# Sequence edits to a nanobody directed at HypC

The target was HypC, a small protein involved in hydrogenase assembly, and the binder was a nanobody (VHH) of 122 residues.

Target sequence: MCLAVPMKVIEIDGNQAKVEMGGTMRTVGLDIIDPLPKVGDYVIVHAGFVINIIDEAEAQVILQDFQQMFGDDYEALI

Starting nanobody: QVQLQESGGGLVQAGGSLRLSCAASGTIRLIIAAGWYRQAPGKERELVASILDGGGTNYADSVKGRFTISRDNAKNTVYLQMNSLKPEDTAVYYCAVIAIRRDSPGYIGRYWGQGTQVTVSS

Folding the sequences together gives this model.
Amino acid sequence: MCLAVPMKVIEIDGNQAKVEMGGTMRTVGLDIIDPLPKVGDYVIVHAGFVINIIDEAEAQVILQDFQQMFGDDYEALI
Amino acid sequence: QVQLQESGGGLVQAGGSLRLSCAASGTIRLIIAAGWYRQAPGKERELVASILDGGGTNYADSVKGRFTISRDNAKNTVYLQMNSLKPEDTAVYYCAVIAIRRDSPGYIGRYWGQGTQVTVSS
């Protein structure tokens, strides 16, 4: 499972975080990111691990790009 | 910096096939999404096909069943297999990617190739 879309950090517990996009939540690893994200940050997740932290404005631009490339129902592809 | 190089275009008879390649190079950490666009003379550029990092795809109605987008993550290369080509497929085809760069944390950009001509004759 590879999901390189922006997700919002809801909760952090040790080396794991709960993240969400569009009401979908999942648990992801923090083992390969430094510095660690904070609750409320947007992150990029790949192969179950956070690989990048981005700000909200950049996250919104990327999600709009996905909407343009994949249509209004792009969440069905993630 | 990220550079895209398209190849595989050319002249082909109607009913034929071509395979376009888009090789991405530079300081790429991850290609999040990639797409092929086309622009015929006098028309607006249109999305043809797109693919997510996770493998989800989208196609324009005019190419469904004939074109297939794919990617090779090891080579940072995106492909467009075009079968059953028609004269109306004649256009300049452009590759685009949305990518995370390794040299700018938090920076994500959209990058374009220079295009490759596809000409389909009857």
């Amino acid at each position: 499972m590879c999901l390189a879309v922006p997700m919002k950090v809801i909760e952090i517990d040790g080396n794991q975080a709960k993240v969400e996009m569009g009401g979908t939540m999942r648990t992801v690893g923090l083992d390969i990111i430094d510095p660690l994200p904070k609750v409320g940050d947007y992150v990029i997740v790949h192969a179950g691990f956070v690989i990048n932290i981005i700000d909200e404005a950049e996250a919104q631009v990327i999600l709009q790009d996905f909407q343009q490339m994949f249509g209004d129902d792009y969440e069905a592809l993630i | 910096q990220v550079q895209l190089q398209e190849s595989g275009g050319g002249l082909v008879q109607a009913g034929g096939s071509l395979r376009l390649s888009c090789a991405a190079s530079g300081t790429i950490r991850l290609i999040i999404a990639a797409g092929w666009y086309r622009q015929a003379p006098g028309k607006e550029r249109e999305l043809v096909a797109s693919i997510l990092d996770g493998g989800g795809t989208n196609y324009a109605d005019s190419v469904k069943g004939r074109f297939t987008i794919s990617r090779d993550n090891a080579k940072n290369t995106v492909y467009l297999q075009m079968n059953s080509l028609k004269p109306e497929d004649t256009a300049v085809y452009y590759c685009a990617v949305i990518a995370i760069r390794r040299d700018s944390p938090g920076y994500i950009g959209r990058y374009w190739g220079q295009g490759t001509q596809v000409t389909v004759s009857s």

The site on HypC comprised the N-terminal loop (Met1 to Ala4), a strand surface including Ile44, His46, Ile51 and Asn52, and helical residues between Glu58 and Leu77. Both chains are numbered sequentially, without an antibody numbering scheme.

All structures and all effects of sequence changes were inferred from computational predictions, and none was measured. Each candidate was made from, and compared with, the best design so far, termed the template.

## G35I+L52F

The starting design had no reliable pose, so the contacts of its Gly35 (CDR1) and Leu52 (CDR2) were unknown. With both enlarged, predicted binding deteriorated versus the template. The candidate could not be placed reliably either, leaving crowding as only a possible cause.

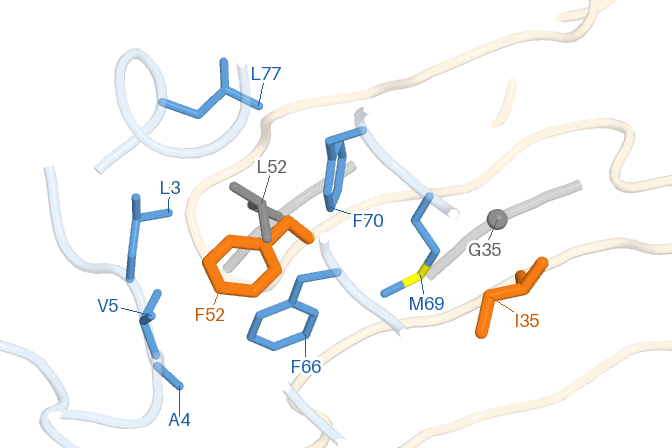
G35I+L52F near HypC Leu3, Phe66, Met69 and Phe70, with old side chains in gray, new ones in orange and target residues in blue. The close-ups each come from a single predicted structure, whose polar contacts are dashed; the discussion ignores those that don't recur across predictions.

## I100M+R110Y

In CDR3, branched Ile100 became a flexible methionine and charged Arg110 a tyrosine; neither had known partners. The edits were predicted to destabilize the complex, and no dependable structure was available to explain why.

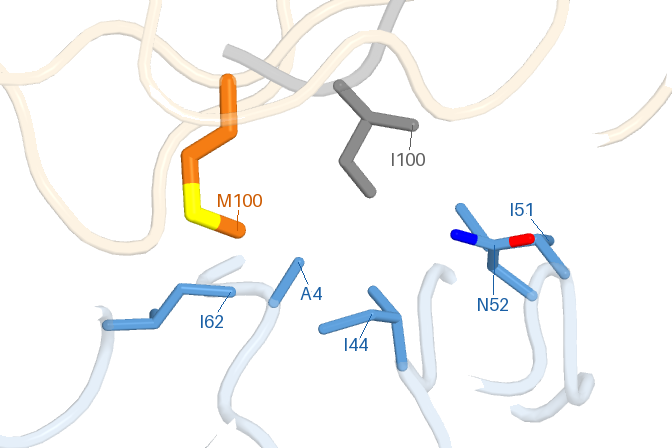
I100M among HypC Ala4, Ile44, Ile51, Asn52 and Ile62.

## I32Y+I100L

This candidate placed an aromatic ring at CDR1 position 32 and shifted the branch point of residue 100, both still without assigned contacts. The prediction suggested a less potent binder than the template. Its pose remained uncertain, and the starting design was kept.

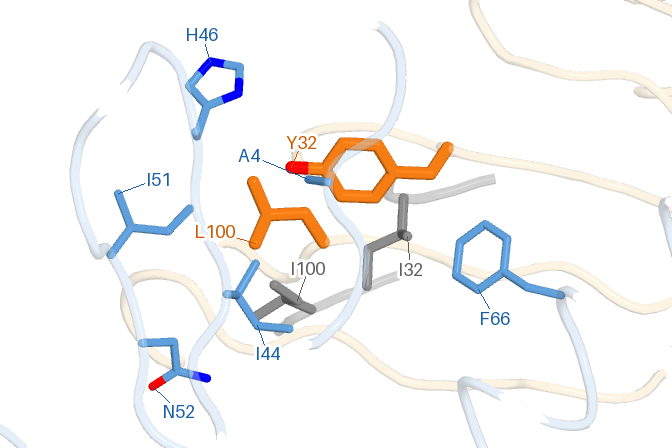
I32Y+I100L near HypC Ala4, Ile44, His46 and Phe66.

## N58K+G106P

Asn58 (CDR2) and Gly106 (CDR3), whose partners were likewise unknown, became lysine and proline. Predicted target binding was roughly preserved in this mutant, and neither edit was carried forward. A pose nevertheless emerged, in which Lys58 lay against HypC Phe70 and hydrogen-bonded to its backbone, while Pro106 grazed HypC Glu58.

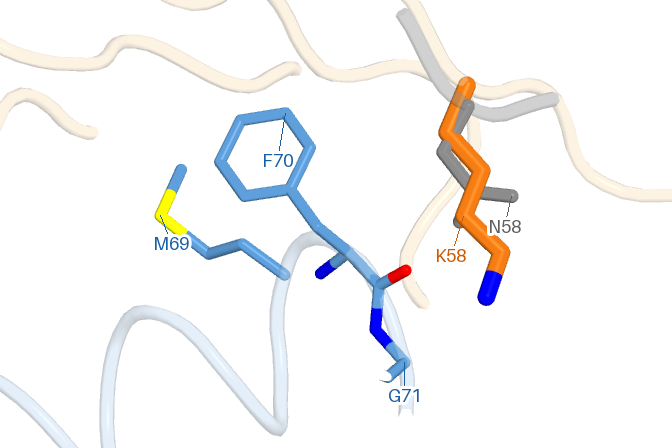
N58K beside HypC Met69, Phe70 and Gly71.

## R29L+G56I

Aliphatic residues replaced Arg29 (CDR1) and Gly56 (CDR2), neither of which had defined contacts. The computed outcome for engagement of the target was an improvement, and the candidate became the template. Ile56 rested against HypC Leu77, whereas Leu29 found no consistent partner. The hydrophobic contact offered a plausible explanation, although removing the arginine may also have mattered.

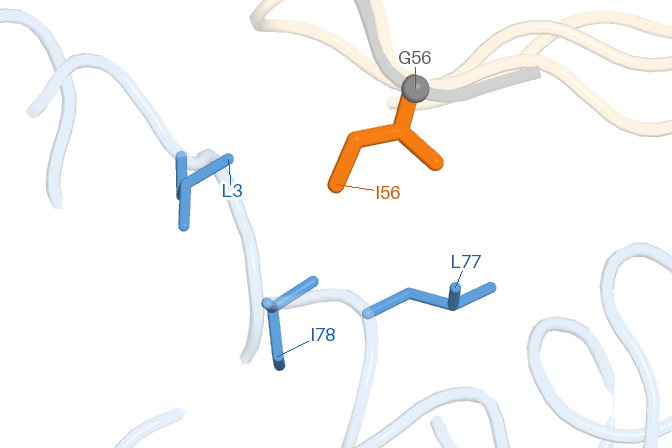
G56I near HypC Leu3, Leu77 and Ile78.

## S50T+P105G

In the new template, Ser50 (CDR2) hydrogen-bonded to the backbone of HypC Met69 and lay against Met69 and Phe70, while Pro105 (CDR3) brushed HypC Asn52. With threonine and glycine in their places, predicted binding deteriorated sharply, and no reliable pose remained. The added methyl group may have crowded a close polar contact, or glycine may have loosened CDR3.

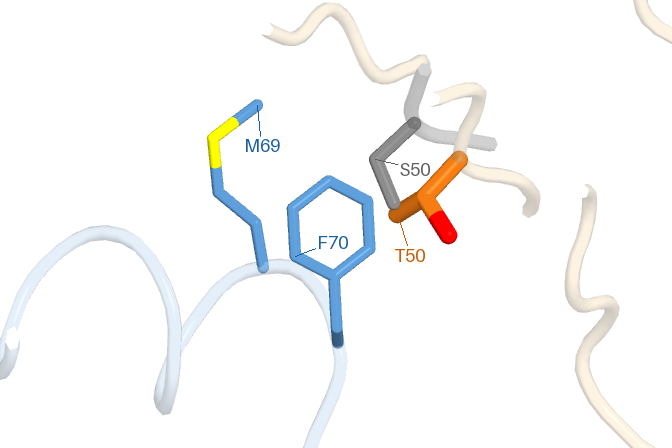
S50T beside HypC Met69 and Phe70.

## G54R+G106T

Arginine and threonine replaced two glycines that made hydrogen bonds through their backbones, Gly54 (CDR2) to the main chain of HypC Cys2 and Gly106 to HypC Asn52. The modelled complex was destabilized, and its geometry became uncertain. Either new side chain might have disturbed the loop shape supporting those bonds.

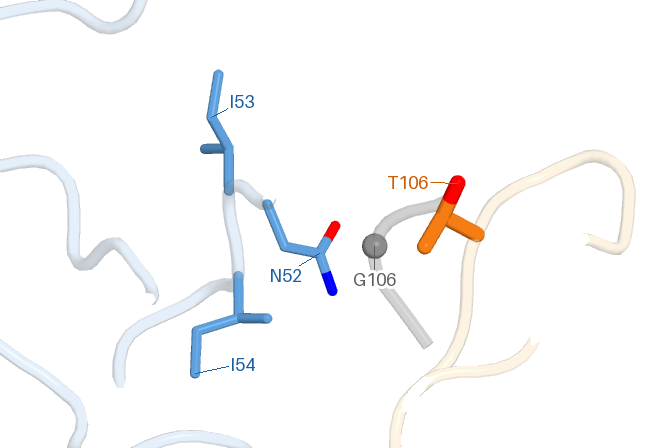
G106T, laid onto the template's pose, near HypC Asn52, Ile53 and Ile54.

## A34Y+I108T

Ala34 (CDR1), changed to tyrosine, had only marginal contact with HypC Met69. Ile108 (CDR3), changed to threonine, sat among HypC Ile44, Ile54, Glu58 and Ile62, its backbone hydrogen-bonded to Glu58. The edits were predicted to render the binder far less potent, and it could no longer be placed with confidence. Threonine probably covered this largely nonpolar patch poorly, though the bulky tyrosine could also have been responsible.

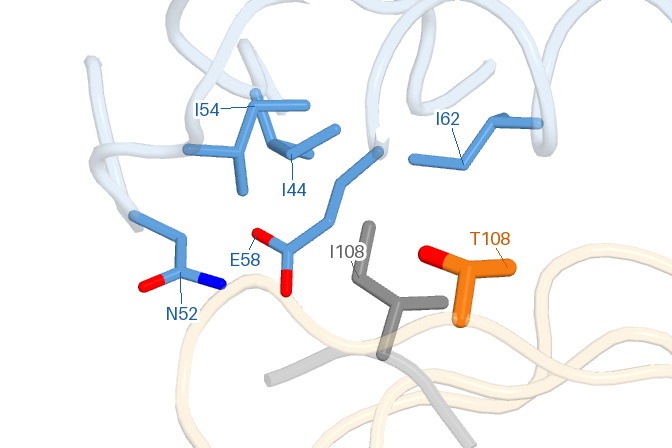
I108T among HypC Ile44, Ile54, Glu58 and Ile62.

## L52W+I100Q

Tryptophan replaced Leu52, which contacted HypC Leu3, Val5, Phe66 and Phe70, and glutamine replaced Ile100, which contacted HypC Ile44 and Asn52. Computed target binding was greatly diminished in this mutant, which lacked a dependable pose. As with the earlier phenylalanine, a ring may have been too large for position 52, while glutamine may have been too polar a partner for Ile44.

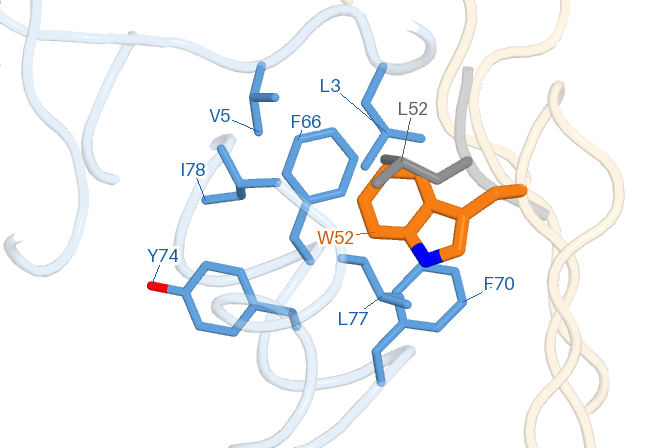
L52W near HypC Leu3, Val5, Phe66 and Phe70.

## L29R+I100F

Leu29, which had no stable partner, reverted to arginine, and Ile100, against HypC Ile44 and Asn52, became phenylalanine. The predicted outcome for target engagement was a large loss. Without a trustworthy pose, contacts could not show whether the restored charge or the larger ring was responsible.

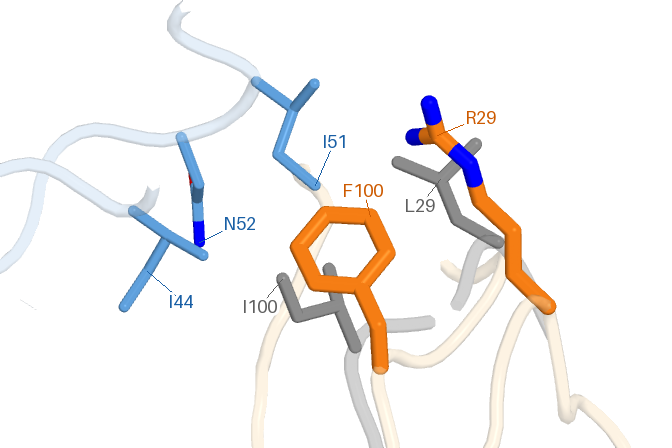
L29R+I100F, shown with HypC Ile44, Ile51 and Asn52.

## D53M+G106P

Asp53 (CDR2), which touched HypC Ala4 and hydrogen-bonded to His46, became methionine, and Gly106, bonded through its backbone to HypC Asn52, became proline. Predicted binding improved over the template, and both edits were carried forward.

Met53 lay against HypC Cys2 and Leu3, while Pro106 kept the Asn52 bond and added contact with HypC Ile51. Elsewhere, binder Ala33 moved from HypC Met69 to Phe70, Tyr37 hydrogen-bonded to HypC Gln68, and Leu52 reached HypC Leu77; Leu30 and Ile98 lost HypC His46 and Asp65, respectively. Proline may have stiffened CDR3 against the strand, but it had brought no gain alongside N58K, so any benefit may have depended on its context.

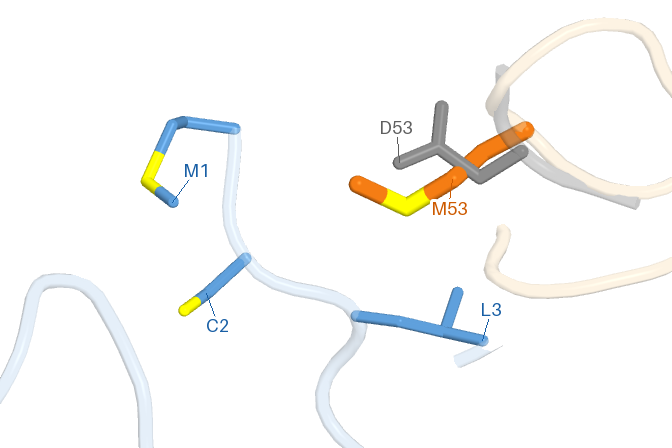
D53M near HypC Met1, Cys2 and Leu3, with the old binder laid onto the new pose.

## I56K+I98D

Charged residues replaced Ile56, which rested on HypC Leu77, and Ile98 (CDR3), which rested on HypC Phe66 and Met69. The modelled complex was strongly destabilized and had no well-defined pose. A likely reason was the cost of stripping water from charged groups at these nonpolar surfaces.

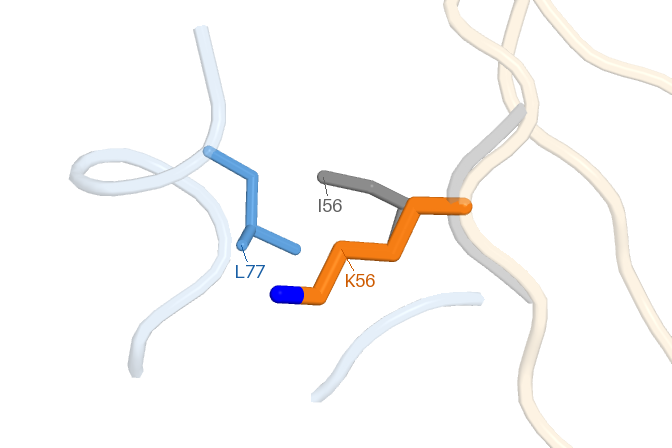
I56K, laid onto the template's pose, beside HypC Leu77.

## I32N+L52T

Ile32, in contact with HypC Leu3, Ala4 and Phe66, became asparagine, and Leu52, against HypC Phe66, Phe70 and Leu77, became threonine. The prediction indicated a far more potent binder, which became the template.

Asn32 hydrogen-bonded to the backbone of HypC Ala4 while retaining Phe66, and Thr52 fitted against HypC Cys2, Leu3 and Phe70. Binder Leu29, Ile56 and Ile98 gained HypC His46, Cys2 and Asp65, respectively, whereas Met53 lost HypC Leu3 and Ile108 lost HypC Pro6 and Ile54. An amide able to pair with the backbone and a smaller residue at 52 may together have accommodated the target's N-terminal loop better, but neither edit was tested alone.

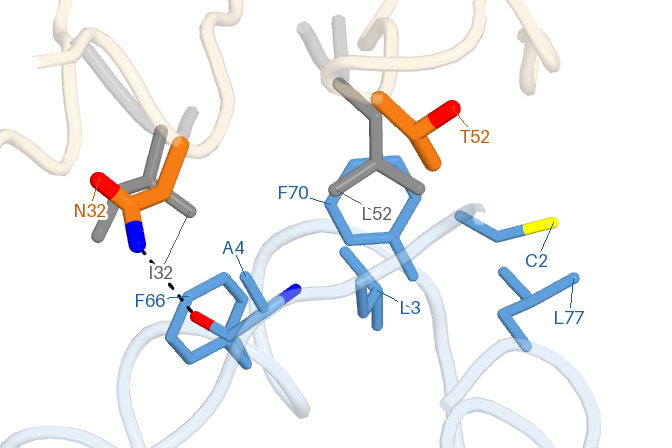
I32N+L52T among HypC Cys2, Leu3, Ala4, Phe66 and Phe70.

## I100F+Y107L

Phenylalanine replaced Ile100, which lay on HypC Ile44, and leucine replaced Tyr107 (CDR3), which skimmed HypC Ile44 and Glu58. Predicted target binding was greatly diminished in this mutant. Phe100 reached HypC Ala4, Ile44 and Ile51, and Leu107 grazed HypC Asn52. Binder Asn32 and Gly54 gained contacts with the target's N-terminal loop, but Leu29, Asn32 and Thr52 lost HypC His46, Phe66 and Cys2, respectively. The ring may have made its additional contacts by displacing the other loops.

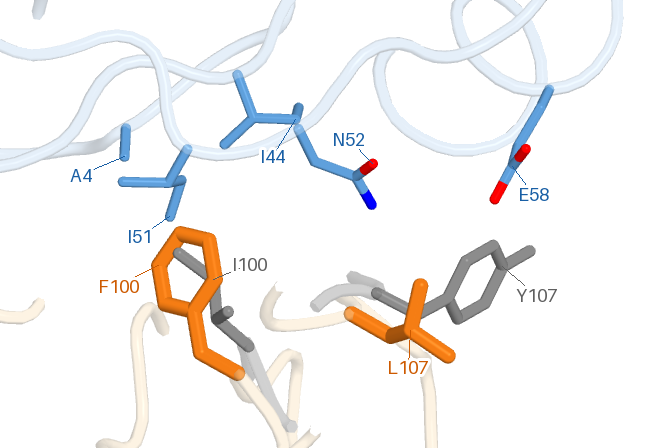
I100F+Y107L near HypC Ala4, Ile44, Ile51, Asn52 and Glu58.

## G35V+I51M

Binder Gly35 and Ile51 (CDR2), in slight contact with HypC Met69 and Phe70, respectively, became valine and methionine. The computed outcome for engagement was a large loss, with no reliable pose. Together with G35I, this suggested little room for a branched side chain at position 35, although each candidate carried a second edit.

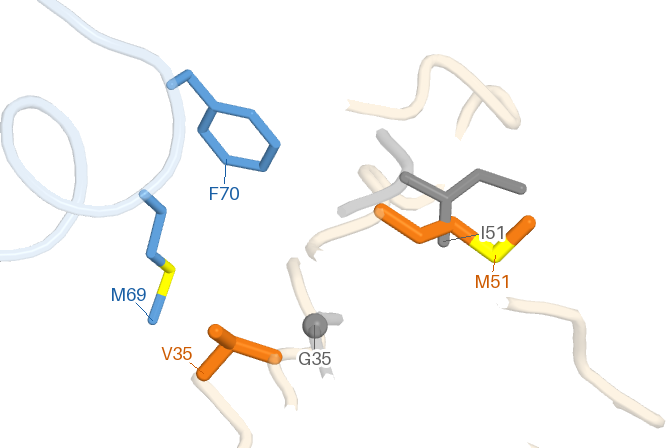
G35V+I51M beside HypC Met69 and Phe70.

## N32G+Y107R

Asn32, bonded to the backbone of HypC Ala4 and touching Phe66, became glycine, and Tyr107, at the fringe of HypC Ile44 and Glu58, became arginine. Predicted binding deteriorated versus the template. Arg107 formed a salt bridge with HypC Glu58, and binder Ile100 and Ile108 gained HypC Ala4. However, Gly32 scarcely reached HypC Leu3 and Ala4, Thr52 lost HypC Cys2 and Leu3, and Ile56 also lost Cys2. The salt bridge apparently did not compensate for these losses.

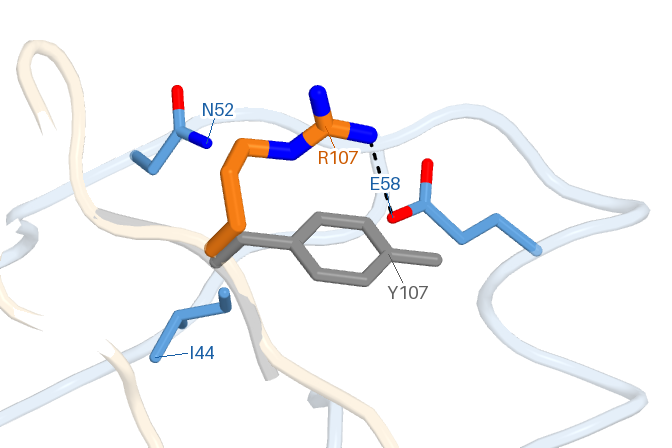
Y107R near HypC Ile44, Asn52 and Glu58.

## G54R+P105F

Arginine replaced Gly54, which now only brushed HypC Cys2, and phenylalanine replaced Pro105, which lay against HypC Asn52. The edits were predicted to destabilize the complex. Arg54 packed against Cys2, and binder Met53 and Ile108 gained HypC Ala4 and Pro6, respectively, but Phe105 hardly met Asn52. Removing proline may have relaxed CDR3, and arginine at 54, present in two poorer candidates, may itself have been unfavorable.

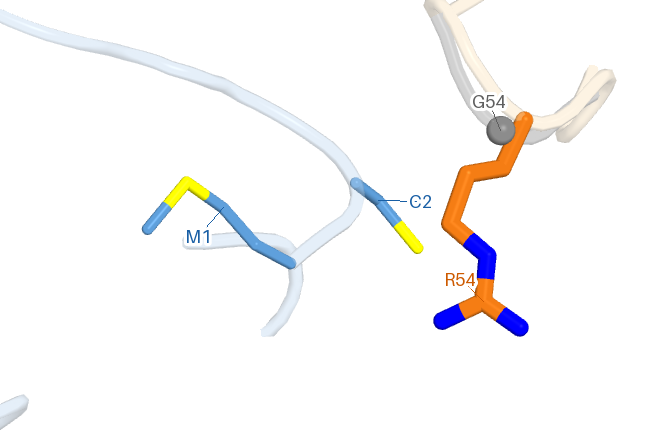
G54R beside HypC Met1 and Cys2.

## R29L+I32N+L52T+D53M+G56I+G106P

The best design overall combined R29L+G56I, D53M+G106P and I32N+L52T. It was predicted to bind far better than the starting nanobody, with a confidently modelled interface.

Final sequence: QVQLQESGGGLVQAGGSLRLSCAASGTILLINAAGWYRQAPGKERELVASITMGGITNYADSVKGRFTISRDNAKNTVYLQMNSLKPEDTAVYYCAVIAIRRDSPPYIGRYWGQGTQVTVSS

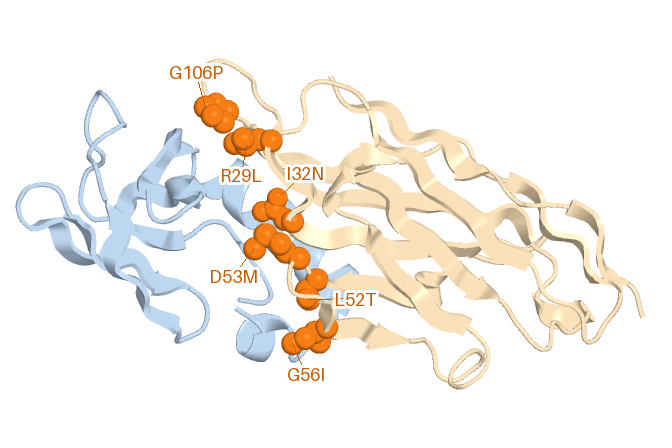
The whole final complex, with HypC in pale blue, the nanobody in pale orange and side chains that differ from the start as orange spheres.

Along the HypC helices, the predictions favored aliphatic binder residues: Ala33 on Phe66 and Phe70, framework Leu47 on Met69, Ile56 on Leu77, and Ile98 on Phe66 and Met69. Polar contacts accompanied these, with Ser50 bonded to the backbone of HypC Met69, and Arg110 forming a salt bridge with HypC Asp65 and a hydrogen bond with Gln68. On the strands, they favored Leu29 and Leu30 against HypC His46, Ile100 and Ile108 against HypC Ile44, and prolines at 105 and 106 beside HypC Asn52. The target's N-terminal loop was best matched by compact polar residues, Asn32 and Thr52.

The predictions disfavored candidates with aromatic residues at binder position 52, branched residues at 35, arginine at 54, charges at 56 and 98, threonine at 50 or 108, or any tested replacement of Ile100. Because all edits came in pairs, these preferences for individual positions remained inferences.